The target is a TonB C-terminal domain-containing protein from Verrucomicrobiota.

Target sequence: MVPHRAAEAVKSSGSPRNPSGAGEANASSSGSPSSGPSWYYALIRDRLYAAWDQPLHLAAQNLVAKVQIFVAKDGRISKPVLLGSSGNEEFDRTALAAADQVETVGEARPSDVPETVTVTFRMVR

Starting antibody Fv, with heavy (HC) and light (LC) chains each numbered sequentially: VH: QITLKESGPTLVKPTQTLTLTCTFSGFSLSTYVLGISWIRQPPGKALEWLASISGFDFKEYNPSLKSRLTVTKDTSKNQVVLTMTNMDPVDTATYYCARRTKDGFDYWGQGTLVTVSS VL: DIQMTQSPSSLSTSVGDRVTITCRASQDISKYVAWYQQKPGKAPKLLIYDATNLQSGVASRFSGSGSGTDFTFTISSLQPEDVATYFCQQQWDDPFTFGQGTKLEIK

In silico complex, binder last:
């Protein structure tokens, strides 16, 4: 989840208003609304989604996978781990592959952002 | 040279749909540009962020207005389009498009005043 | 939504004076505040980002400080061309909210 972007993830009326069929990834930390500036989480989301080979034939199933990544101080991404399975092996594999493919956020990690970040993979139609 | 320019109607009747176009040049939507945002300012009042769209077509909306807003882009034309439904006199404002980066809104269009009146 | 409360709402002072404007966030936003200058009939201009960083091309008489919830914007020596309205804006989370502004005039 972007830092405390609950409105994007939880606004039920907003799903049809994202018309491209593009998926969403949300980056967040646990325990509070946000633990860092929204722009850094938005950049993580955009990088991972750009690398995500979305399994479009699964779009109607509302699958959700959670992948944890490690973000070094210089922005290098490593150690993708499936924290929450969608229940579909193909969906989970594409999410992990996206996280594994991206080497860097492209910006140094702000001190306000924890080094472990959880990214939620979900397709929105 | 980085420029943005808003275009669209300056007078809209209540209940009508407003469509505004932002045409930009001098940059592309890249990793250092988090997208284009729409921001409005009623006369004499604070600025209000409306929506953003990234180079990867990710869209964000002000939750208080989300049901009325749609933002899209046409990368081939360097354009971003805002649609706002069910306009009301309280929506009278100057509408800006602006470039969003990690440092904030660093370049703005000149703005276009939209008056909502019978 | 994160509220940004700005004070004073207006300020009238003399060329050469030091100007101080404050902004308070309704929650901890770390350093993620920007300051904008807006002249009548013009779009806002970004002056300061991340509370303290001067945007490229901005005069060195402008500065910012603070973190957490309390932020300060300073003009070290007011110039005639600085007559404008100044806004803070939080960059922590959407909706990205702005202060109501401080109108700066010269006596």

All structures and outcomes here were predicted by computation, and none was measured in an assay.

## Mutant 1: HC Gly55→Ile

HC Gly55, in CDR-H2, had no consistent contact with the target. With the starting design as the baseline, Gly55→Ile raised predicted affinity, and this mutant became the incumbent.

Isoleucine made no consistent contact either, but the pose shifted. HC Thr31 met target Asp46, HC Phe56 met target Tyr49 and LC Tyr32 met target Trp39, while HC Glu60 lost its salt bridge to target Arg45. The benefit was probably indirect, since replacing a flexible glycine can reshape or stiffen a loop.

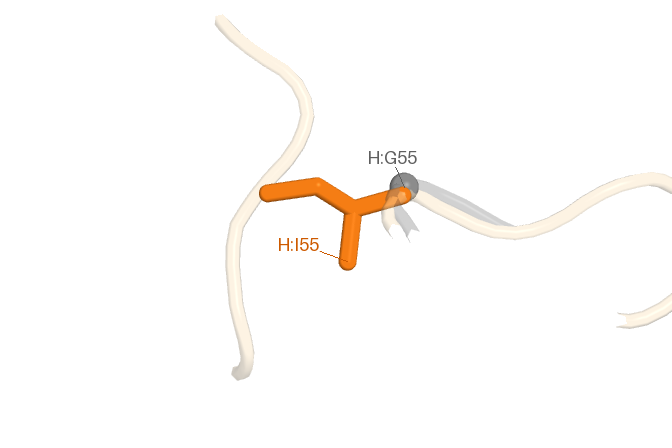
HC Gly55→Ile, old residue (gray) overlaid on the new (orange), with no target residue (blue in other close-ups) near enough to draw. Each close-up shows one of several predicted models, with close polar atoms joined by dashes; the text follows the consensus of the predictions, so the two can differ.

## Mutant 2: HC Leu34→Tyr

HC Leu34, in CDR-H1, rested against target Trp39. Per the model, binding after Leu34→Tyr moved downward, and the incumbent stayed.

Tyrosine touched target Trp39 and Leu43, but HC Thr31 left target Asp46 and HC Lys102 left target Glu107. The larger ring may have fitted these surroundings only by displacing other contacts.

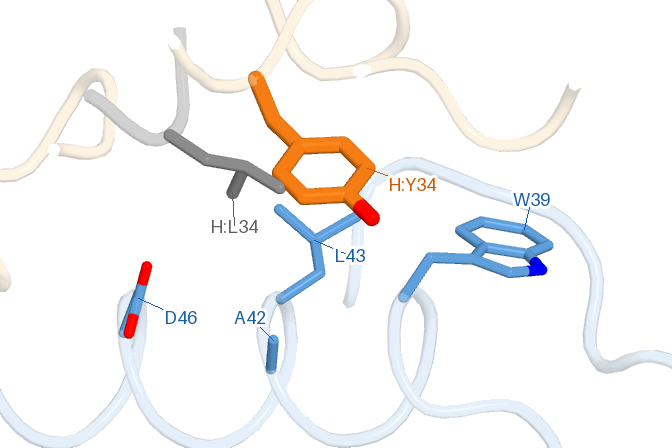
HC Leu34→Tyr with target Trp39, Ala42, Leu43 and Asp46.

## Mutant 3: LC Asp94→Glu

LC Asp94, in CDR-L3, hydrogen-bonded to target Ser28 and the backbone of Ser29. Predicted affinity following Asp94→Glu turned out higher, and the mutation was carried forward.

In the shifted pose, glutamate only grazed target Ser38. It keeps the charge and adds reach, but the contacts did not explain the gain.

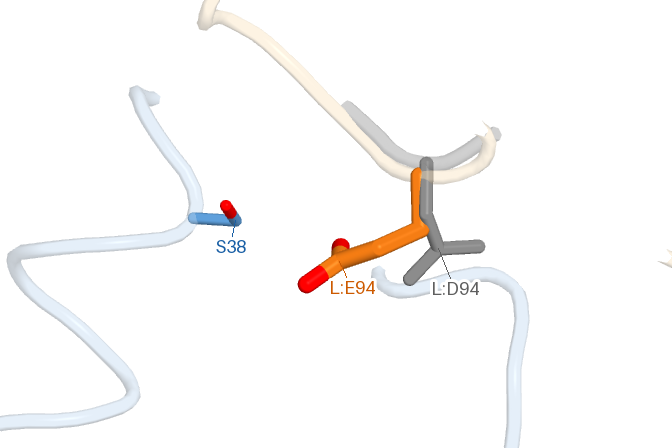
LC Asp94→Glu near target Ser38, with the old binder overlaid on the new pose.

## Mutant 4: HC Leu34→Tyr

With LC Glu94 in place, HC Leu34 touched target Trp39 and Leu43. According to the structural model, Leu34→Tyr greatly decreased binding and was discarded.

The ring lay against target Trp39 and Ala42. HC Lys102 gained a salt bridge to target Glu107, but HC Arg100 lost its hydrogen bond to target Ser38. Tyrosine may have competed with that bulky arginine for space.

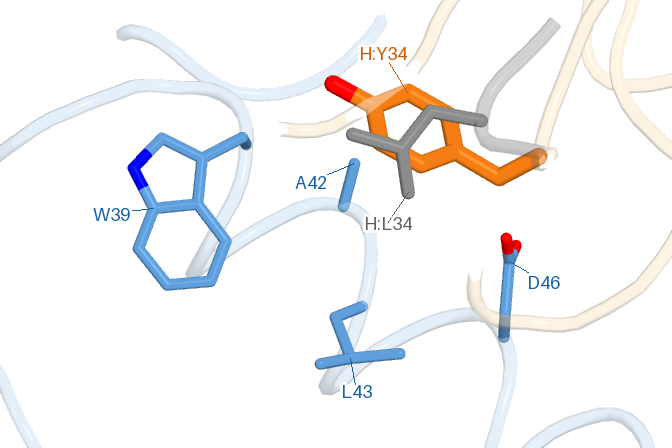
HC Leu34→Tyr beside target Trp39, Ala42, Leu43 and Asp46.

## Mutant 5: HC Glu60→Tyr

HC Glu60, in CDR-H2, only brushed target Ser28. Against the incumbent, Glu60→Tyr sharply lowered predicted affinity and was dropped.

Tyrosine hydrogen-bonded to target Arg45 in an altered pose. That bond perhaps failed to compensate for added bulk and the loss of negative charge near an arginine.

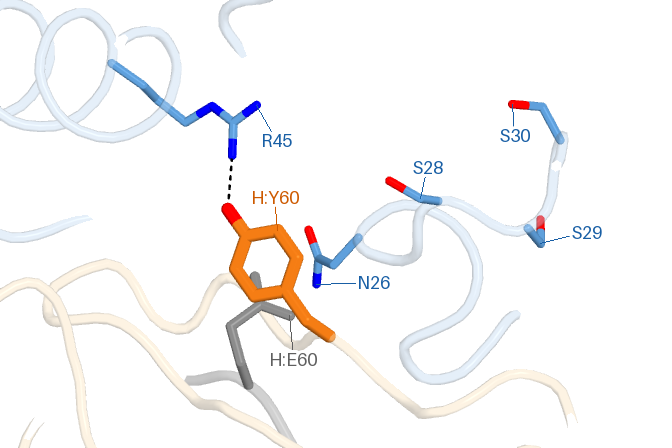
HC Glu60→Tyr with target Asn26, Ser28, Ser29, Ser30 and Arg45.

## Mutant 6: HC Leu34→Phe/HC Phe58→Lys/LC Tyr32→Asn

HC Leu34 touched target Trp39 and Leu43, HC Phe58 (CDR-H2) touched target Arg45 and Tyr49, and LC Tyr32 (CDR-L1) touched target Pro37 and Trp39. Modelled binding after the three mutations fell far below the incumbent's, and none was kept.

The model could not place this mutant reliably. Losing two aromatic contacts and putting lysine near target Arg45 are plausible liabilities, but no single mutation can be blamed.

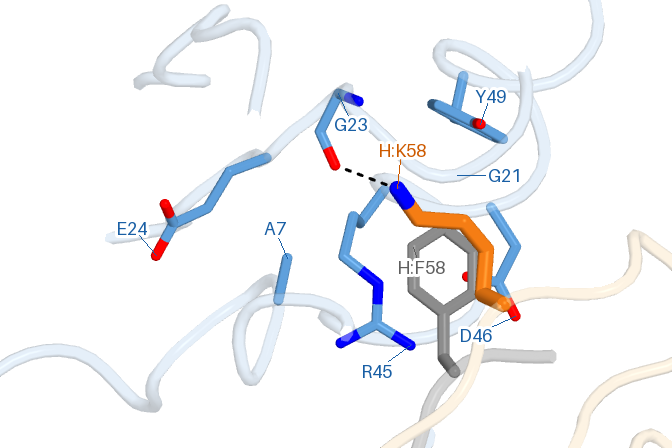
HC Phe58→Lys with target residues including Arg45, Asp46 and Tyr49.

## Mutant 7: HC Phe58→His

HC Phe58, lying against target Arg45 and Tyr49, was next changed alone. Computed affinity following Phe58→His turned out lower, so phenylalanine remained.

Histidine touched and hydrogen-bonded to target Arg45 but no longer reached Tyr49. The smaller, more polar ring probably covered this patch less well.

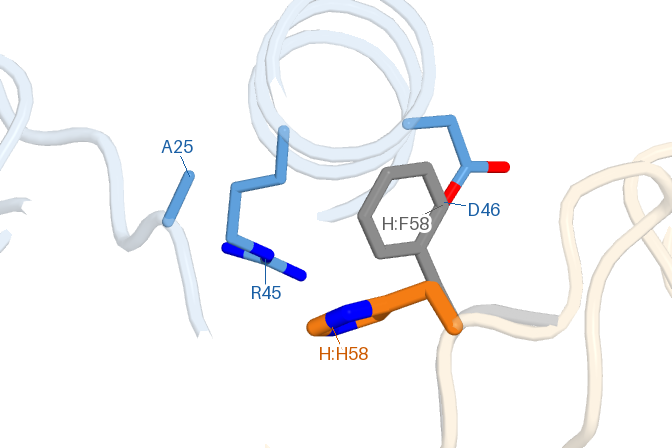
HC Phe58→His with target Ala25, Arg45 and Asp46, the old binder overlaid on the new pose.

## Mutant 8: HC Phe58→Thr

The same ring, with its contacts to target Arg45 and Tyr49, gave way to threonine. According to the model, Phe58→Thr greatly decreased binding, and the incumbent stood.

Threonine touched target Arg45 and hydrogen-bonded to Asp46, but neither it nor HC Phe56 reached target Tyr49. As with histidine, new hydrogen bonding apparently could not replace a broad hydrophobic face.

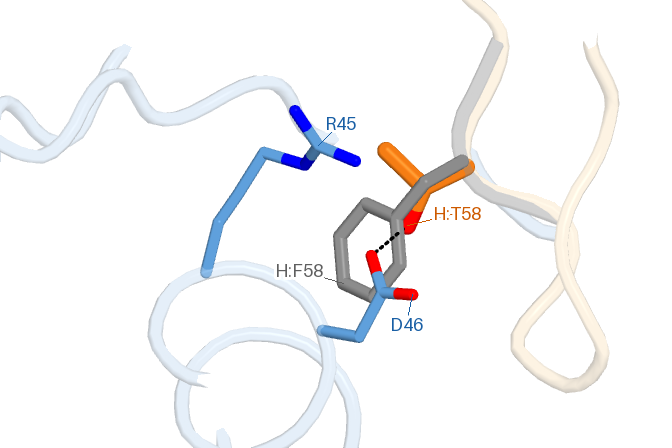
HC Phe58→Thr with target Arg45 and Asp46, the old binder overlaid on the new pose.

## Mutant 9: HC Asp57→Leu

HC Asp57, in CDR-H2, made glancing contact with target Val124 and Arg125. Relative to the incumbent, Asp57→Leu lowered predicted affinity and was set aside.

Leucine found no lasting partner. HC Thr31 gained contact with target Leu43 and Glu107, while HC Phe56 left target Tyr49 and HC Lys102 left target Glu107. Aspartate may support the loop's shape or suit an exposed site better, though the contacts did not settle this.

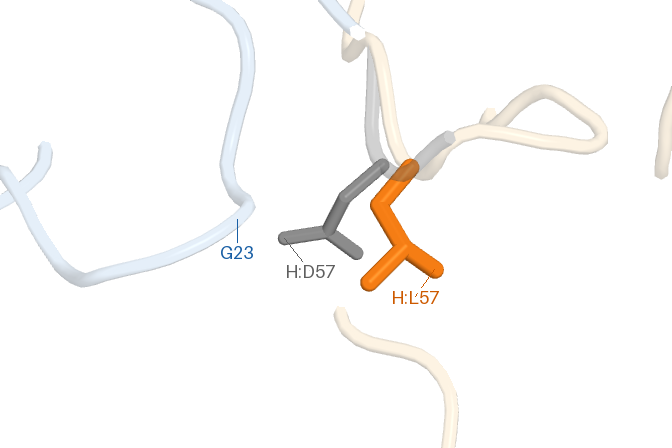
HC Asp57→Leu near target Gly23, with the old binder overlaid on the new pose.

## Mutant 10: LC Ser30→Arg

LC Ser30, in CDR-L1, hydrogen-bonded to target Asp112. Per the model, binding after Ser30→Arg moved downward, and serine was retained.

Arginine did form a salt bridge with target Asp112. The cost of desolvating and immobilizing a long charged side chain may have outweighed that attraction.

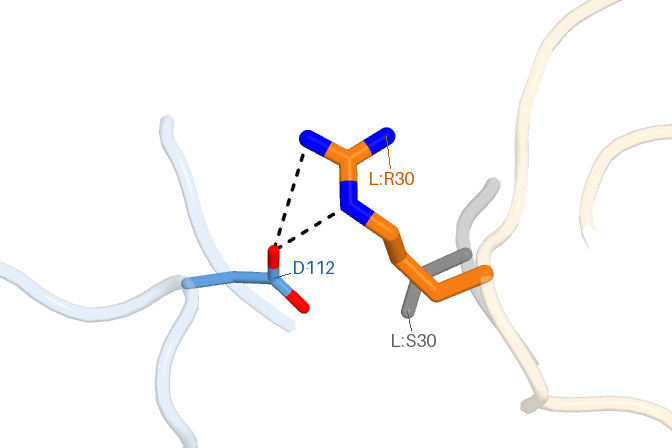
LC Ser30→Arg with target Asp112.

## Mutant 11: HC Leu34→Tyr/HC Ser54→Ala/HC Arg100→Leu

HC Leu34 touched target Trp39 and Leu43, HC Ser54 (CDR-H2) skimmed target Arg45 and Asp46, and HC Arg100 (CDR-H3) hydrogen-bonded to target Ser38. Predicted affinity following these mutations turned out higher, and all three entered the incumbent.

HC Tyr34 lay against target Trp39 and Ala42, HC Ala54 met target Asp46, and HC Leu100 had no consistent target contact. HC Thr31 gained a hydrogen bond to target Glu107, while LC Ser30 lost its bond to target Asp112.

Tyrosine alone had twice reduced modelled binding, so its context evidently mattered. Smaller residues at HC 54 and 100 may have made room for the ring, but their contributions were never separated.

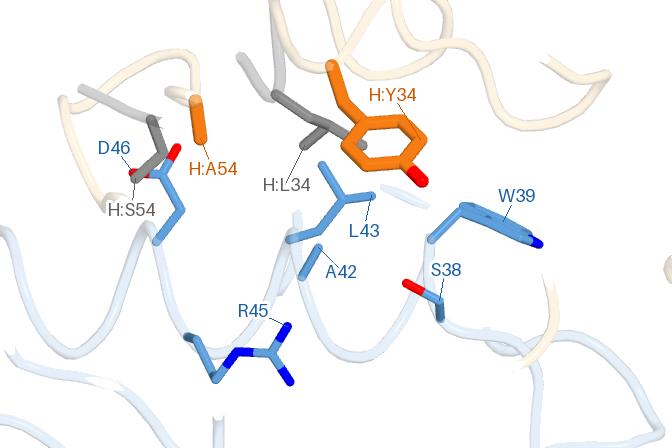
HC Leu34→Tyr/HC Ser54→Ala with target Ser38, Trp39, Ala42, Leu43, Arg45 and Asp46.

## Mutant 12: LC Trp92→Tyr

LC Trp92, in CDR-L3, lay along the target loop from Ser34 to Pro37 and shared a backbone-to-backbone hydrogen bond with target Ser38. According to the model, Trp92→Tyr left binding about the same, and the incumbent was retained.

Tyrosine's packing narrowed to target Gly36, but the backbone bond survived. LC Gln91 gained a backbone hydrogen bond to target Ser38 as LC Glu94 lost its bond there. Backbone pairing may matter more here than ring size.

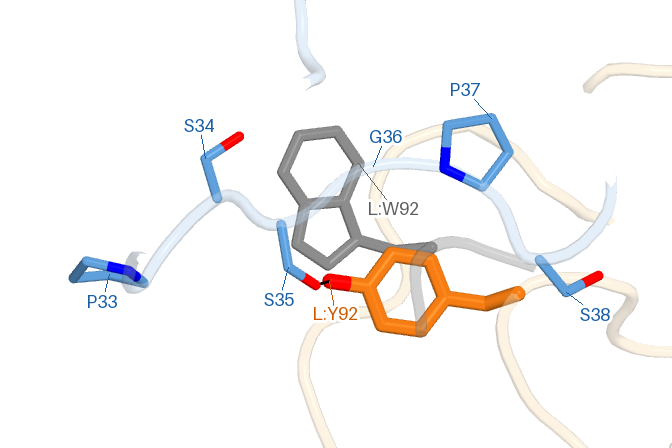
LC Trp92→Tyr along target Pro33 through Ser38.

## Mutant 13: HC Ala54→Lys/LC Trp92→Glu/LC Asp93→Gln

HC Ala54 touched target Asp46, LC Trp92 engaged target Ser34 through Ser38, and neighboring LC Asp93 touched target Ser34. With the incumbent as the baseline, the combination greatly lowered predicted affinity and was rejected.

No reliable pose emerged. Lysine may have crowded a small site, or glutamate may have been a poor substitute for an aromatic ring, but these effects could not be distinguished.

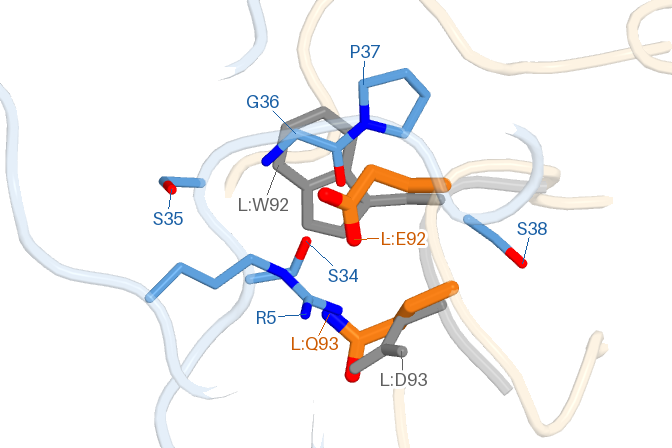
LC Trp92→Glu/LC Asp93→Gln overlaid on the earlier design's pose, with target Arg5 and Ser34 through Ser38.

## Mutant 14: HC Phe56→Arg

HC Phe56, in CDR-H2, rested on target Asp46, Arg47 and Ala50, with a backbone hydrogen bond to Asp46. Modelled binding after Phe56→Arg moved neither clearly up nor down, so phenylalanine stayed.

Arginine preserved those contacts and added a salt bridge to target Asp46, but also sat near the positive charge of target Arg47. Attraction and repulsion may have roughly cancelled.

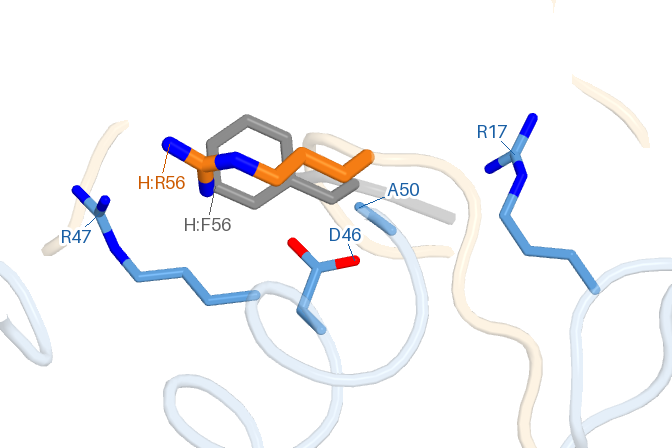
HC Phe56→Arg with target Arg17, Asp46, Arg47 and Ala50.

## What the predictions favor

The best design was mutant 11, predicted to bind far better than the start, with a confidently modelled interface. It carried HC Leu34→Tyr/Ser54→Ala/Gly55→Ile/Arg100→Leu and LC Asp94→Glu.

Final sequence: VH: QITLKESGPTLVKPTQTLTLTCTFSGFSLSTYVYGISWIRQPPGKALEWLASIAIFDFKEYNPSLKSRLTVTKDTSKNQVVLTMTNMDPVDTATYYCARLTKDGFDYWGQGTLVTVSS VL: DIQMTQSPSSLSTSVGDRVTITCRASQDISKYVAWYQQKPGKAPKLLIYDATNLQSGVASRFSGSGSGTDFTFTISSLQPEDVATYFCQQQWDEPFTFGQGTKLEIK

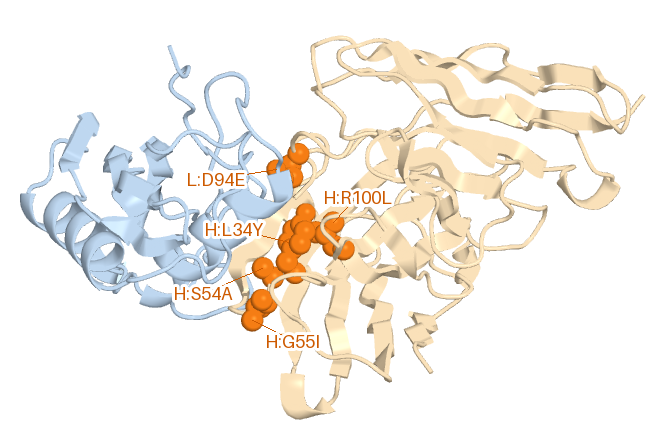
The final complex, with the target pale blue, the binder pale orange and side chains that differ from the start as orange spheres.

The predictions favor a binder that covers the target's helical stretch from Ser38 to Ala50. In the final model, the backbone of HC Ile55, Phe56 and Phe58 hydrogen-bonded to target Asp46. Isoleucine is preferred over glycine at HC 55, as is phenylalanine at HC 58, spanning target Arg45 and Tyr49. HC 56 tolerates phenylalanine or arginine. HC Tyr34, against target Trp39 and Ala42, was favored only alongside HC Ala54 and Leu100.

Around that core, the predictions favor acidic HC Glu60 and LC Glu94 facing target Arg45, and an aromatic at LC 92 whose backbone pairs with target Ser38. HC Thr31 and Lys102 at target Glu107, and LC Tyr32 at target Pro37 and Asp112, also supported the modelled interface.

They argue against smaller polar residues at HC 58, leucine at HC 57, tyrosine at HC 60, arginine at LC 30, and introducing tyrosine at HC 34 alone. An added hydrogen bond or salt bridge did not by itself ensure stronger predicted binding.